Student: How can an antibody grip a surface where oily side chains lie among charges of both signs? That is the problem posed by this target, a KTSC domain-containing protein from a Verrucomicrobiota bacterium.

Target: MNMYAHPVKLAAVDAEMFESVGYVDGSRSLFIKFRNAPALCFEKVPRFRYQGLLAAPRKDAYYKTFIKDQFIAKAVEFPAAG

Starting antibody Fv: VH: QVQLVQSGAEVKKPGSSVKVSCKASGGDFDYLYISWVRQAPGQGLEWMGWIIIQDGDTNYAQKFQGRVIITADESSNTAYMELNSLKSEDTAVYYCAKRRDDDDNDPGGPNSVIFGIWGQGTMVTVSS VL: DIVLTQTPLSLPVSLGDQASISCRSSQSFQSSDAYNRLHWYLQKPGQSPKLLIYKLSNRASGVPDRFSGSGSGTDFTLKISRVEAEDLGVYFCSQSLLGNRTTFGAGTKLELK

Here is the predicted structure of the unmutated complex.
């Protein structure tokens, strides 16, 4: 089964670079849907980084500091239908 | 503008430890990414590791793993580099450097680790 | 880890000469983001290093247009079209790595004949 089609629950967030994030505990996968770029799945991300991103007052700064280029990322596509 | 000011030169005996400080000032920081880079006399640059001051998160070069400890004091925007079990080959100038803020609009692209601002350097001499 | 090999280690020049410095990476860059990871620094005598070229070919603020960077695959070049006295010093290439890690070349000393 293709993992990018896996039903990941995305939470809307207040950020300028991205609109929603999701996390899958079993695979330690962090999903980010960007406003103006392809969505990414980050691998082997500790849950506390996902929690920190949700809690951060400036989420774009948090992403650039703790997530971007810290973990291997792959482009993903979400199904069109909700 | 952002400046990095390091502690003064040190003379140490083999087997001892040294702790060098690097204070950042002149900016409005969400997160400060500080790297430590050393340069032995007449030699090139050698990356040792980084810290994010506000979080305490670190990453060390494999060569220094187990001997280097990088710490921070967020209240003073100061990073510290401690090198243990000193040997004569640890004689070097130790620099701190700040990662340049990412101005790339490609959120999925790599962070380019670009050191736009460097401290003045701290000479550490290890001799018997 | 990735090794950056610079050649030559010493480059004697006369003022006004064109200079060319090579940096070779032990790892081939095969993607569109490969060029974003190579940078150049200049260290003048008695000074800290200063950023010169970032992301392969972008000049840092205040760097004259006589400096240019280029390259592909594993081979990268810094060129100075007309060497001036202020250009003398040691040039280092640098490569950004995953995890915000960094490596440096051994340096090339640009010096007068």
């Amino acid at each position: 089964m293709n993992m990018y089609a896996h039903p990941v629950k995305l939470a809307a967030v207040d950020a300028e670079m991205f609109e929603s994030v999701g996390y899958v505990d079993g695979s330690r996968s962090l999903f980010i849907k960007f406003r103006n770029a392809p969505a990414l799945c980050f691998e082997k991300v500790p849950r506390f980084r996902y929690q920190g991103l949700l809690a951060a007052p400036r989420k774009d700064a948090y992403y650039k500091t703790f997530i971007k280029d810290q973990f291997i990322a792959k482009a993903v596509e979400f199904p069109a239908a909700g | 503008q952002v400046q990095l000011v390091q502690s003064g030169a040190e003379v140490k005996k083999p087997g001892s430890s040294v702790k060098v400080s690097c204070k950042a000032s002149g900016g409005d920081f969400d997160y400060l990414y500080i790297s430590w880079v050393r340069q032995a006399p007449g030699q090139g640059l050698e990356w040792m590791g980084w810290i994010i001051i506000q979080d305490g998160d670190t990453n060390y070069a494999q060569k220094f793993q187990g001997r280097v400890i990088i710490t921070a004091d967020e209240s003073s925007n100061t990073a510290y580099m401690e090198l243990n079990s000193l040997k004569s080959e640890d004689t070097a100038v130790y620099y701190c450097a700040k990662r340049r803020d990412d101005d790339d609009n490609d959120p999925g692209g790599p962070n380019s680790v670009i050191f736009g601002i460097w401290g003045q350097g701290t000479m550490v001499t290890v001799s018997s | 880890d990735i090794v950056l090999t610079q050649t030559p280690l010493s480059l004697p020049v006369s003022l006004g000469d064109q200079a060319s410095i090579s940096c070779r990476s032990s790892q081939s860059f095969q993607s569109s983001d490969a060029y974003n990871r190579l940078h150049w620094y200049l260290q003048k005598p008695g000074q800290s290093p200063k950023l010169l070229i970032y992301k392969l070919s972008n000049r840092a603020s205040g760097v004259p247009d006589r400096f240019s960077g280029s390259g592909s695959g594993t081979d990268f070049t810094l060129k100075i079209s007309r060497v001036e006295a202020e250009d003398l010093g040691v040039y280092f290439c640098s490569q950004s790595l995953l995890g915000n890690r960094t490596t440096f070349g051994a340096g090339t000393k640009l010096e007068l004949k």

Tutor: Every structure and binding effect here is inferred by computation, not measured. H: and L: mark the antibody's heavy and light chains, each numbered sequentially; unprefixed residues are the target's.

Student: H:Y31 lies against A61, Y62, T65 and F66, H:D55 pairs with R49, and L:G99 hydrogen-bonds to D69, backbone to backbone. Explain how H:Y31N, H:D55P and L:G99D affect binding.

Tutor: They erode predicted binding severely, and no reliable pose emerges. Lost ring packing, a lost salt bridge or an acid beside D69 could each contribute.

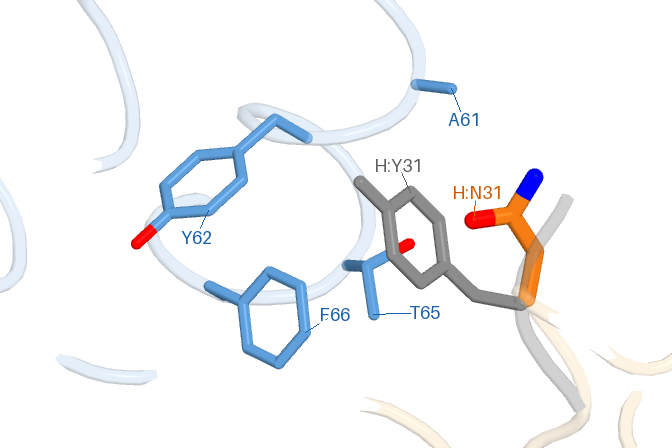
H:Y31N is overlaid on the earlier pose near A61, Y62, T65 and F66, with the old side chain gray, the new orange and the target blue. The close-ups each come from a single predicted structure, whose polar contacts are dashed; the discussion ignores those that don't recur across predictions.

Student: H:I52, in CDR-H2, touches T65 and F66. Could H:I52V tighten the hold?

Tutor: Yes, the predicted hold is tighter, making this the current lead. Valine keeps both contacts with one carbon fewer, so they don't explain the gain.

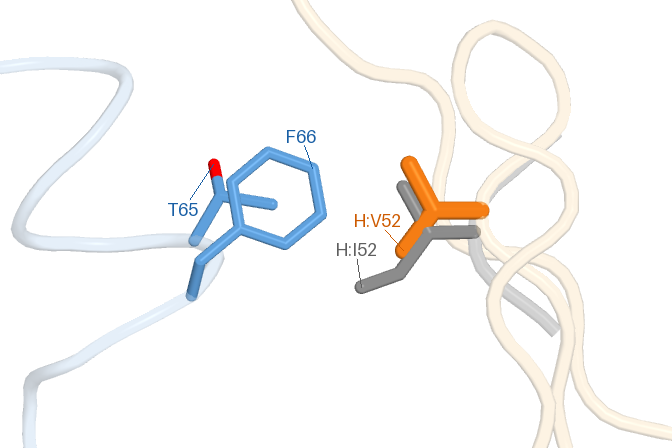
H:I52V is shown beside T65 and F66.

Student: What do H:Y31D, H:D106T and L:L97A do? The tyrosine covers the target's helix, H:D106's backbone bonds to K68, and L:L97 grazes D69.

Tutor: They greatly weaken predicted binding, leaving the antibody's placement uncertain. A small acid probably substitutes poorly for a ring, though the changes aren't separated.

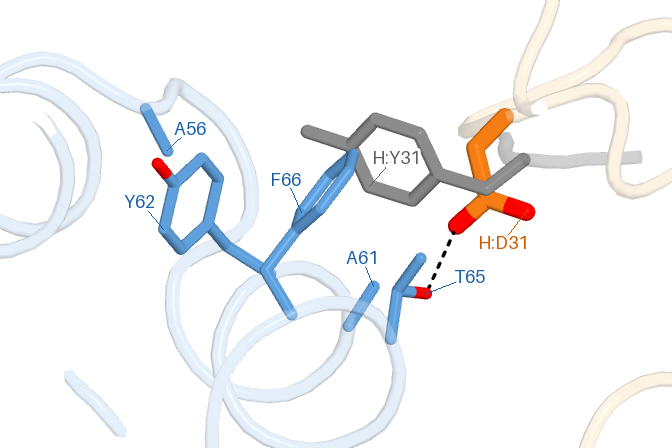
H:Y31D appears with A61, Y62, T65 and F66.

Student: H:D57 pairs with R49, H:D102 brushes K64 and K68, and H:N111 hydrogen-bonds to K64, K68 and D69. Explain the effect of H:D57P, H:D102N and H:N111F.

Tutor: They erode modelled binding. Phenylalanine still meets K68 and D69, but its ring cannot replace the amide's bonds to the lysines' backbones. Losing an R49 salt bridge and H:Y33's contacts may also matter.

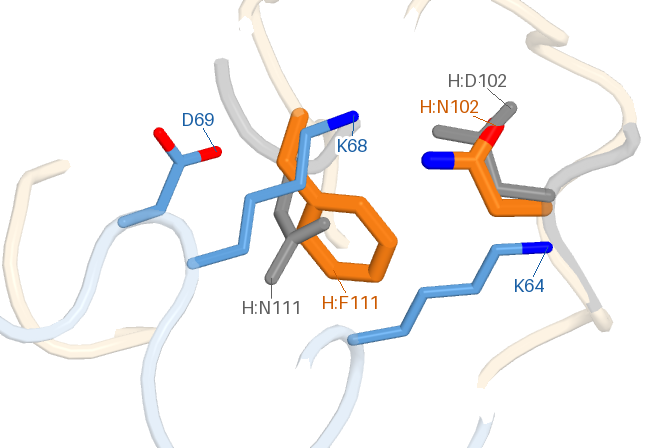
H:N111F and H:D102N are drawn near K64, K68 and D69.

Student: Could H:Y31V, H:N111F and L:G99E give a tighter hold? They replace the ring on the helix and two hydrogen-bond partners of D69.

Tutor: No, a far looser hold is predicted, without a dependable pose. Valine may cover too little helix, and glutamate may repel D69.

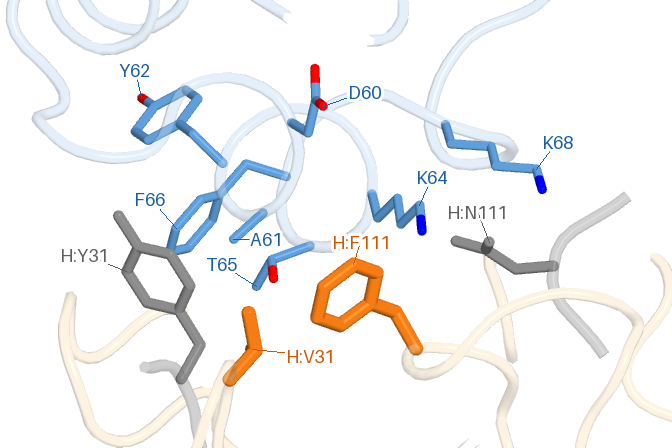
H:N111F and H:Y31V are overlaid on the earlier pose near Y62, K64, T65, F66 and K68.

Student: What about H:Y31L, H:D106N and L:L97N, where the originals touch the helix, K68 and, faintly, D69?

Tutor: They weaken computed binding. Leucine reaches only T65, and H:Y33 loses T65 and Q70, while the backbone bond to K68 survives. Reduced helix coverage is a plausible cause.

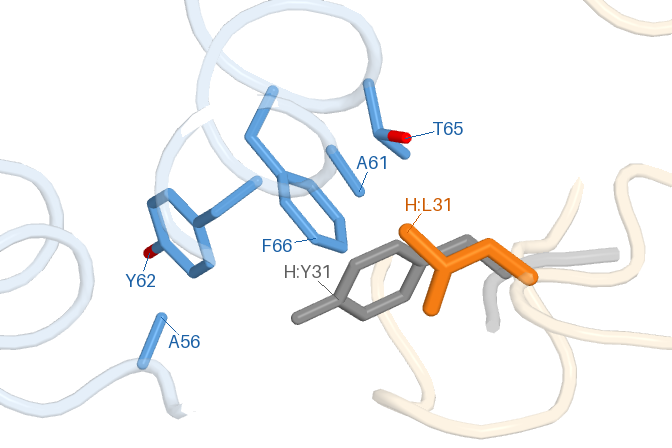
H:Y31L is shown with A61, Y62, T65 and F66.

Student: H:Y33 rests on T65 and hydrogen-bonds to Q70, which H:W50 and L:N100 also touch. Explain how H:Y33N, H:W50Y and L:N100S affect binding.

Tutor: Predicted binding erodes sharply, with no trustworthy pose. All three side chains shrink, perhaps leaving Q70 poorly enclosed.

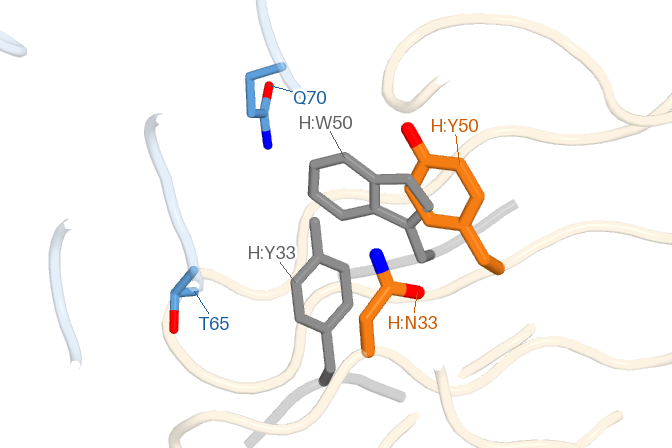
H:Y33N and H:W50Y appear beside T65 and Q70.

Student: In CDR-H3, H:G108 skims L40 and Y63, H:G109 skims K68, and H:S112 has no lasting contact. Could H:G108L, H:G109S and H:S112G tighten the grip?

Tutor: Yes, the modelled grip tightens, and this variant becomes the current lead. Leucine settles against A37, P38 and L40, plausibly burying nonpolar surface that glycine cannot. The backbones of H:S109 and H:G112 bond to K68 and D69 respectively, and H:R99 pairs with D69, although H:N111 releases both lysines. No single change can claim the credit.

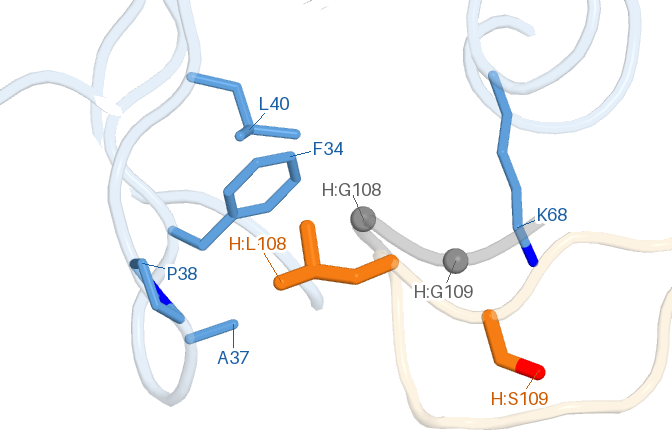
H:G108L and H:G109S are drawn with F34, A37, P38, L40 and K68.

Student: H:D102 now pairs with K68, H:P107 nestles against M17, F34, A37 and Y63, and H:L108 covers the adjoining patch. What do H:D102E, H:P107E and H:L108V do?

Tutor: They weaken predicted binding. H:E107 gains a salt bridge to K64, but those from H:D102 to K68 and H:R99 to D69 disappear. Valine shifts to F34 and A37, abandoning P38 and L40. The losses apparently outweigh the gains.

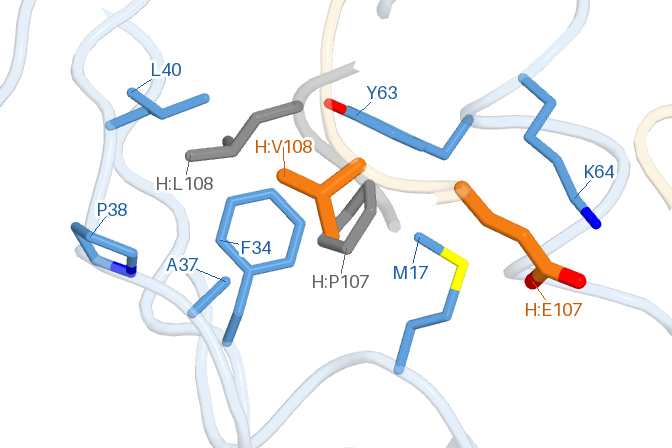
H:P107E and H:L108V are shown among M17, F34, A37, Y63 and K64.

Student: Explain the effect of H:Y31E, H:D102Q and H:L108F, at the contacts with the helix, K68 and the L40 patch.

Tutor: Computed binding erodes drastically, and the pose is unresolved. Charge on the helix, a neutralized salt-bridge partner or excess bulk near L40 might be responsible.

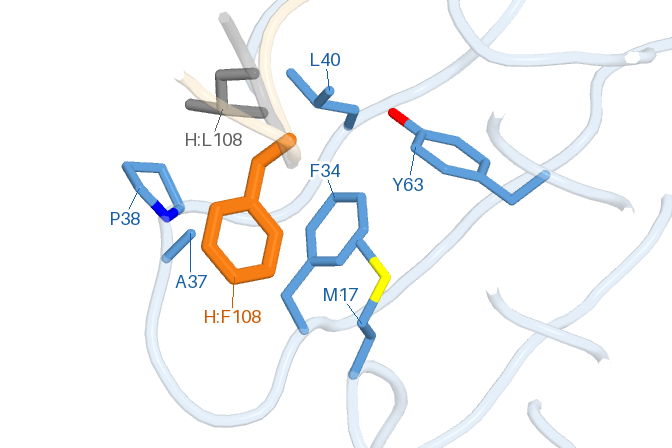
H:L108F appears near F34, A37, P38 and L40.

Student: H:Y33 now only grazes T65 and Q70, H:N111's backbone bonds to D69, and H:R100 and L:L97 lack stable contacts. Could H:Y33F, H:R100Q, H:N111V and L:L97Q tighten the hold?

Tutor: Yes, a tighter hold is predicted, so all four enter the current lead. The new residues touch the target lightly at most. H:D106 regains its backbone bond to K68, and H:D102 no longer sits close to D69, possibly easing repulsion, but the contacts explain little more.

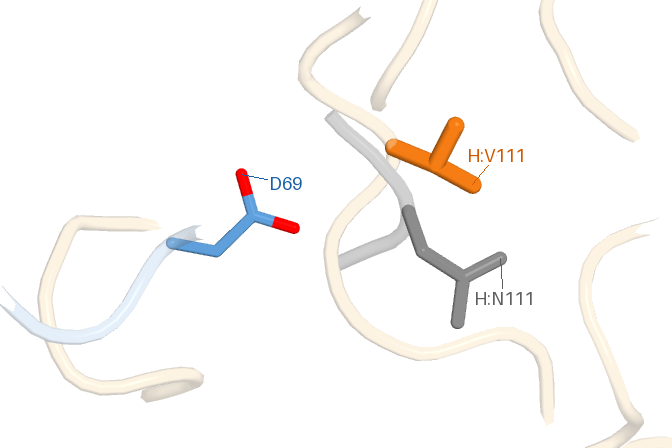
H:N111V is drawn beside D69.

Student: H:S109 bonds to K68, H:G112 and L:G99 bond to D69, and L:L98 lies against Q70, F71 and I72. What do H:S109Y, H:G112T, L:L98F and L:G99S do?

Tutor: They weaken modelled binding, even though phenylalanine adds contact with D69 and serine bonds to Q70. H:T112 loses the backbone bond to D69, perhaps because that loop shape suits glycine.

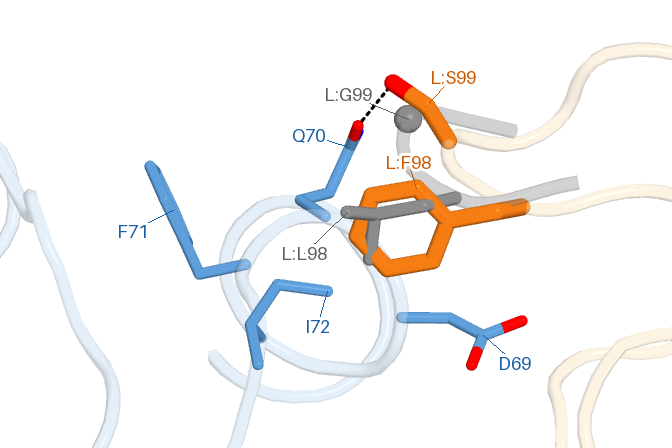
L:L98F and L:G99S are shown with D69, Q70, F71 and I72.

Student: Explain how H:P107D alone affects binding, given proline's contacts with M17, F34, A37 and Y63.

Tutor: It erodes predicted binding severely. Aspartate leaves that patch for salt bridges with K64 and K68, while H:D102 and H:D106 lose their links to K68. Exposed charge pairs seem poor compensation for nonpolar packing, and proline's rigidity may matter too.

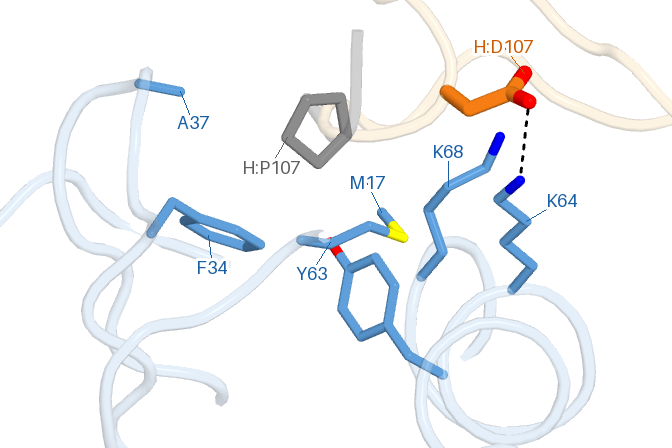
H:P107D appears among M17, F34, A37, Y63, K64 and K68.

Student: H:D30 and H:D55 pair with R58 and R49 respectively, H:Y31 covers the helix, and H:P107 meets the M17 patch. Could H:D30Q, H:Y31M, H:D55Y and H:P107I improve the grip?

Tutor: No, the expected grip is far looser, with no convincing pose. Removing two salt bridges along with both rings probably costs too much, but their shares are unclear.

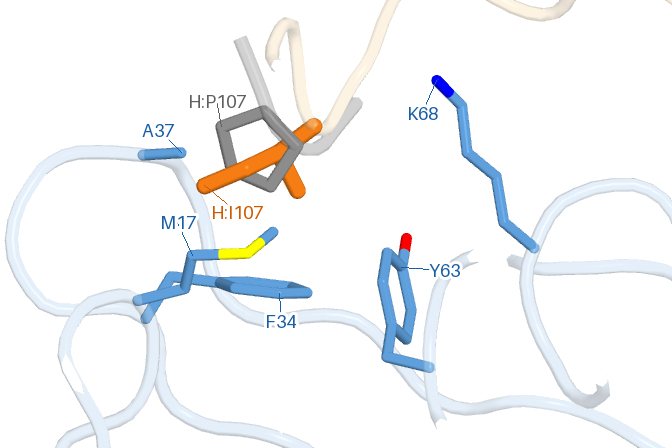
H:P107I is drawn near M17, F34, A37 and Y63.

Student: What do H:Y31S, H:L108I and L:L98V do? The tyrosine spans the helix, H:L108 touches P38 and L40, and L:L98 touches Q70 through I72.

Tutor: They greatly weaken predicted binding. Serine offers only a hydrogen bond to T65, whereas isoleucine meets F34, A37 and L40, and valine retains F71 and I72. H:D30 and H:V52 also lose helix contacts, making that region the likeliest culprit.

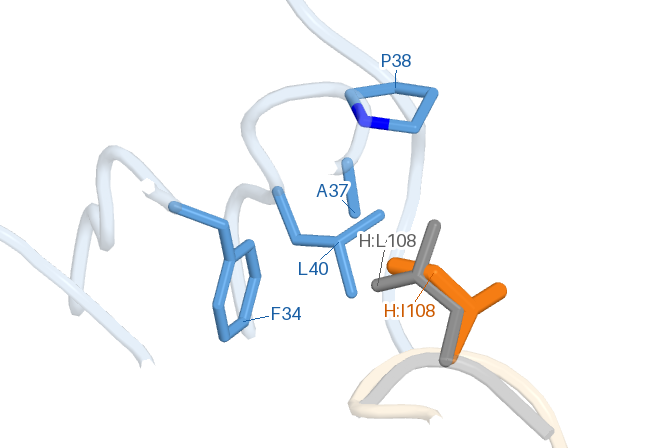
H:L108I is shown beside F34, A37, P38 and L40.

Student: H:P110 brushes D69, while H:Q54 and H:V113 make no persistent contact. Explain the effect of H:Q54G, H:P110G and H:V113S.

Tutor: They boost predicted binding and join the current lead. H:G110 merely grazes K68 and D69, and the other two remain unengaged. Elsewhere, H:D30 adds a backbone bond to R58, H:D102 meets K64, and H:F33 replaces H:V52 against T65. The loops may settle differently, an indirect effect.

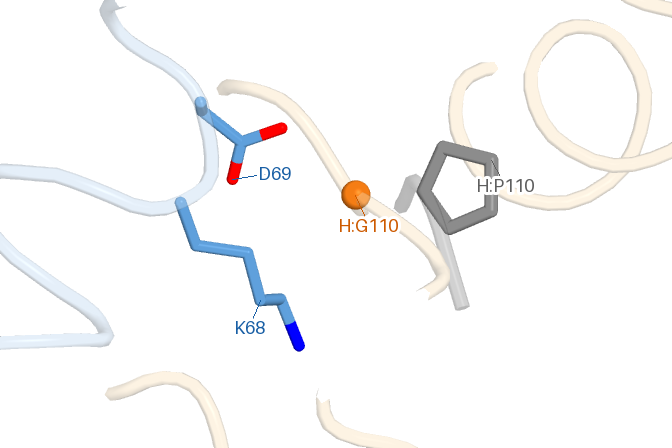
H:P110G appears next to K68 and D69.

Student: Which design comes out best overall?

Tutor: That variant, with a confidently modelled interface and far better predicted binding than the start. It carries H:Y33F, H:I52V, H:Q54G, H:R100Q, H:G108L, H:G109S, H:P110G, H:N111V, H:S112G, H:V113S and L:L97Q.

Its sequence: VH: QVQLVQSGAEVKKPGSSVKVSCKASGGDFDYLFISWVRQAPGQGLEWMGWIVIGDGDTNYAQKFQGRVIITADESSNTAYMELNSLKSEDTAVYYCAKRQDDDDNDPLSGVGSIFGIWGQGTMVTVSS VL: DIVLTQTPLSLPVSLGDQASISCRSSQSFQSSDAYNRLHWYLQKPGQSPKLLIYKLSNRASGVPDRFSGSGSGTDFTLKISRVEAEDLGVYFCSQSQLGNRTTFGAGTKLELK

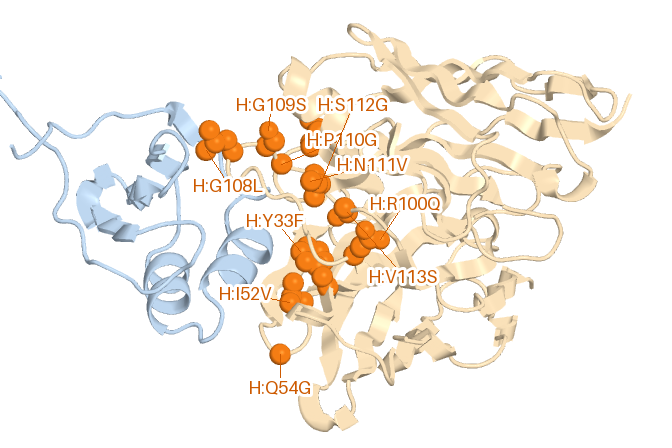
The whole complex shows the target pale blue and the binder pale orange, with side chains that differ from the start as orange spheres.

Student: So what does this target want from a binder?

Tutor: The predictions favor nonpolar packing bordered by matched charges. That means tyrosine at H:31 across the helix, compact valine at H:52 on F66, proline at H:107 and leucine at H:108 over the patch around F34, and leucine at L:98 against F71 and I72. Aromatics at H:33 and H:50 meet T65 and Q70.

Around these, acids at H:30, H:55, H:57 and H:102 complement R58, R49 and K68. D69 takes salt bridges from H:R99 and L:R37, plus backbone bonds from H:V111, H:G112 and L:G99.

The clearest thing to avoid is aspartate at H:107. Every variant replacing H:Y31 also fares worse, though always with other changes present. Above all, the predictions favor keeping that packing over trading it for new polar contacts.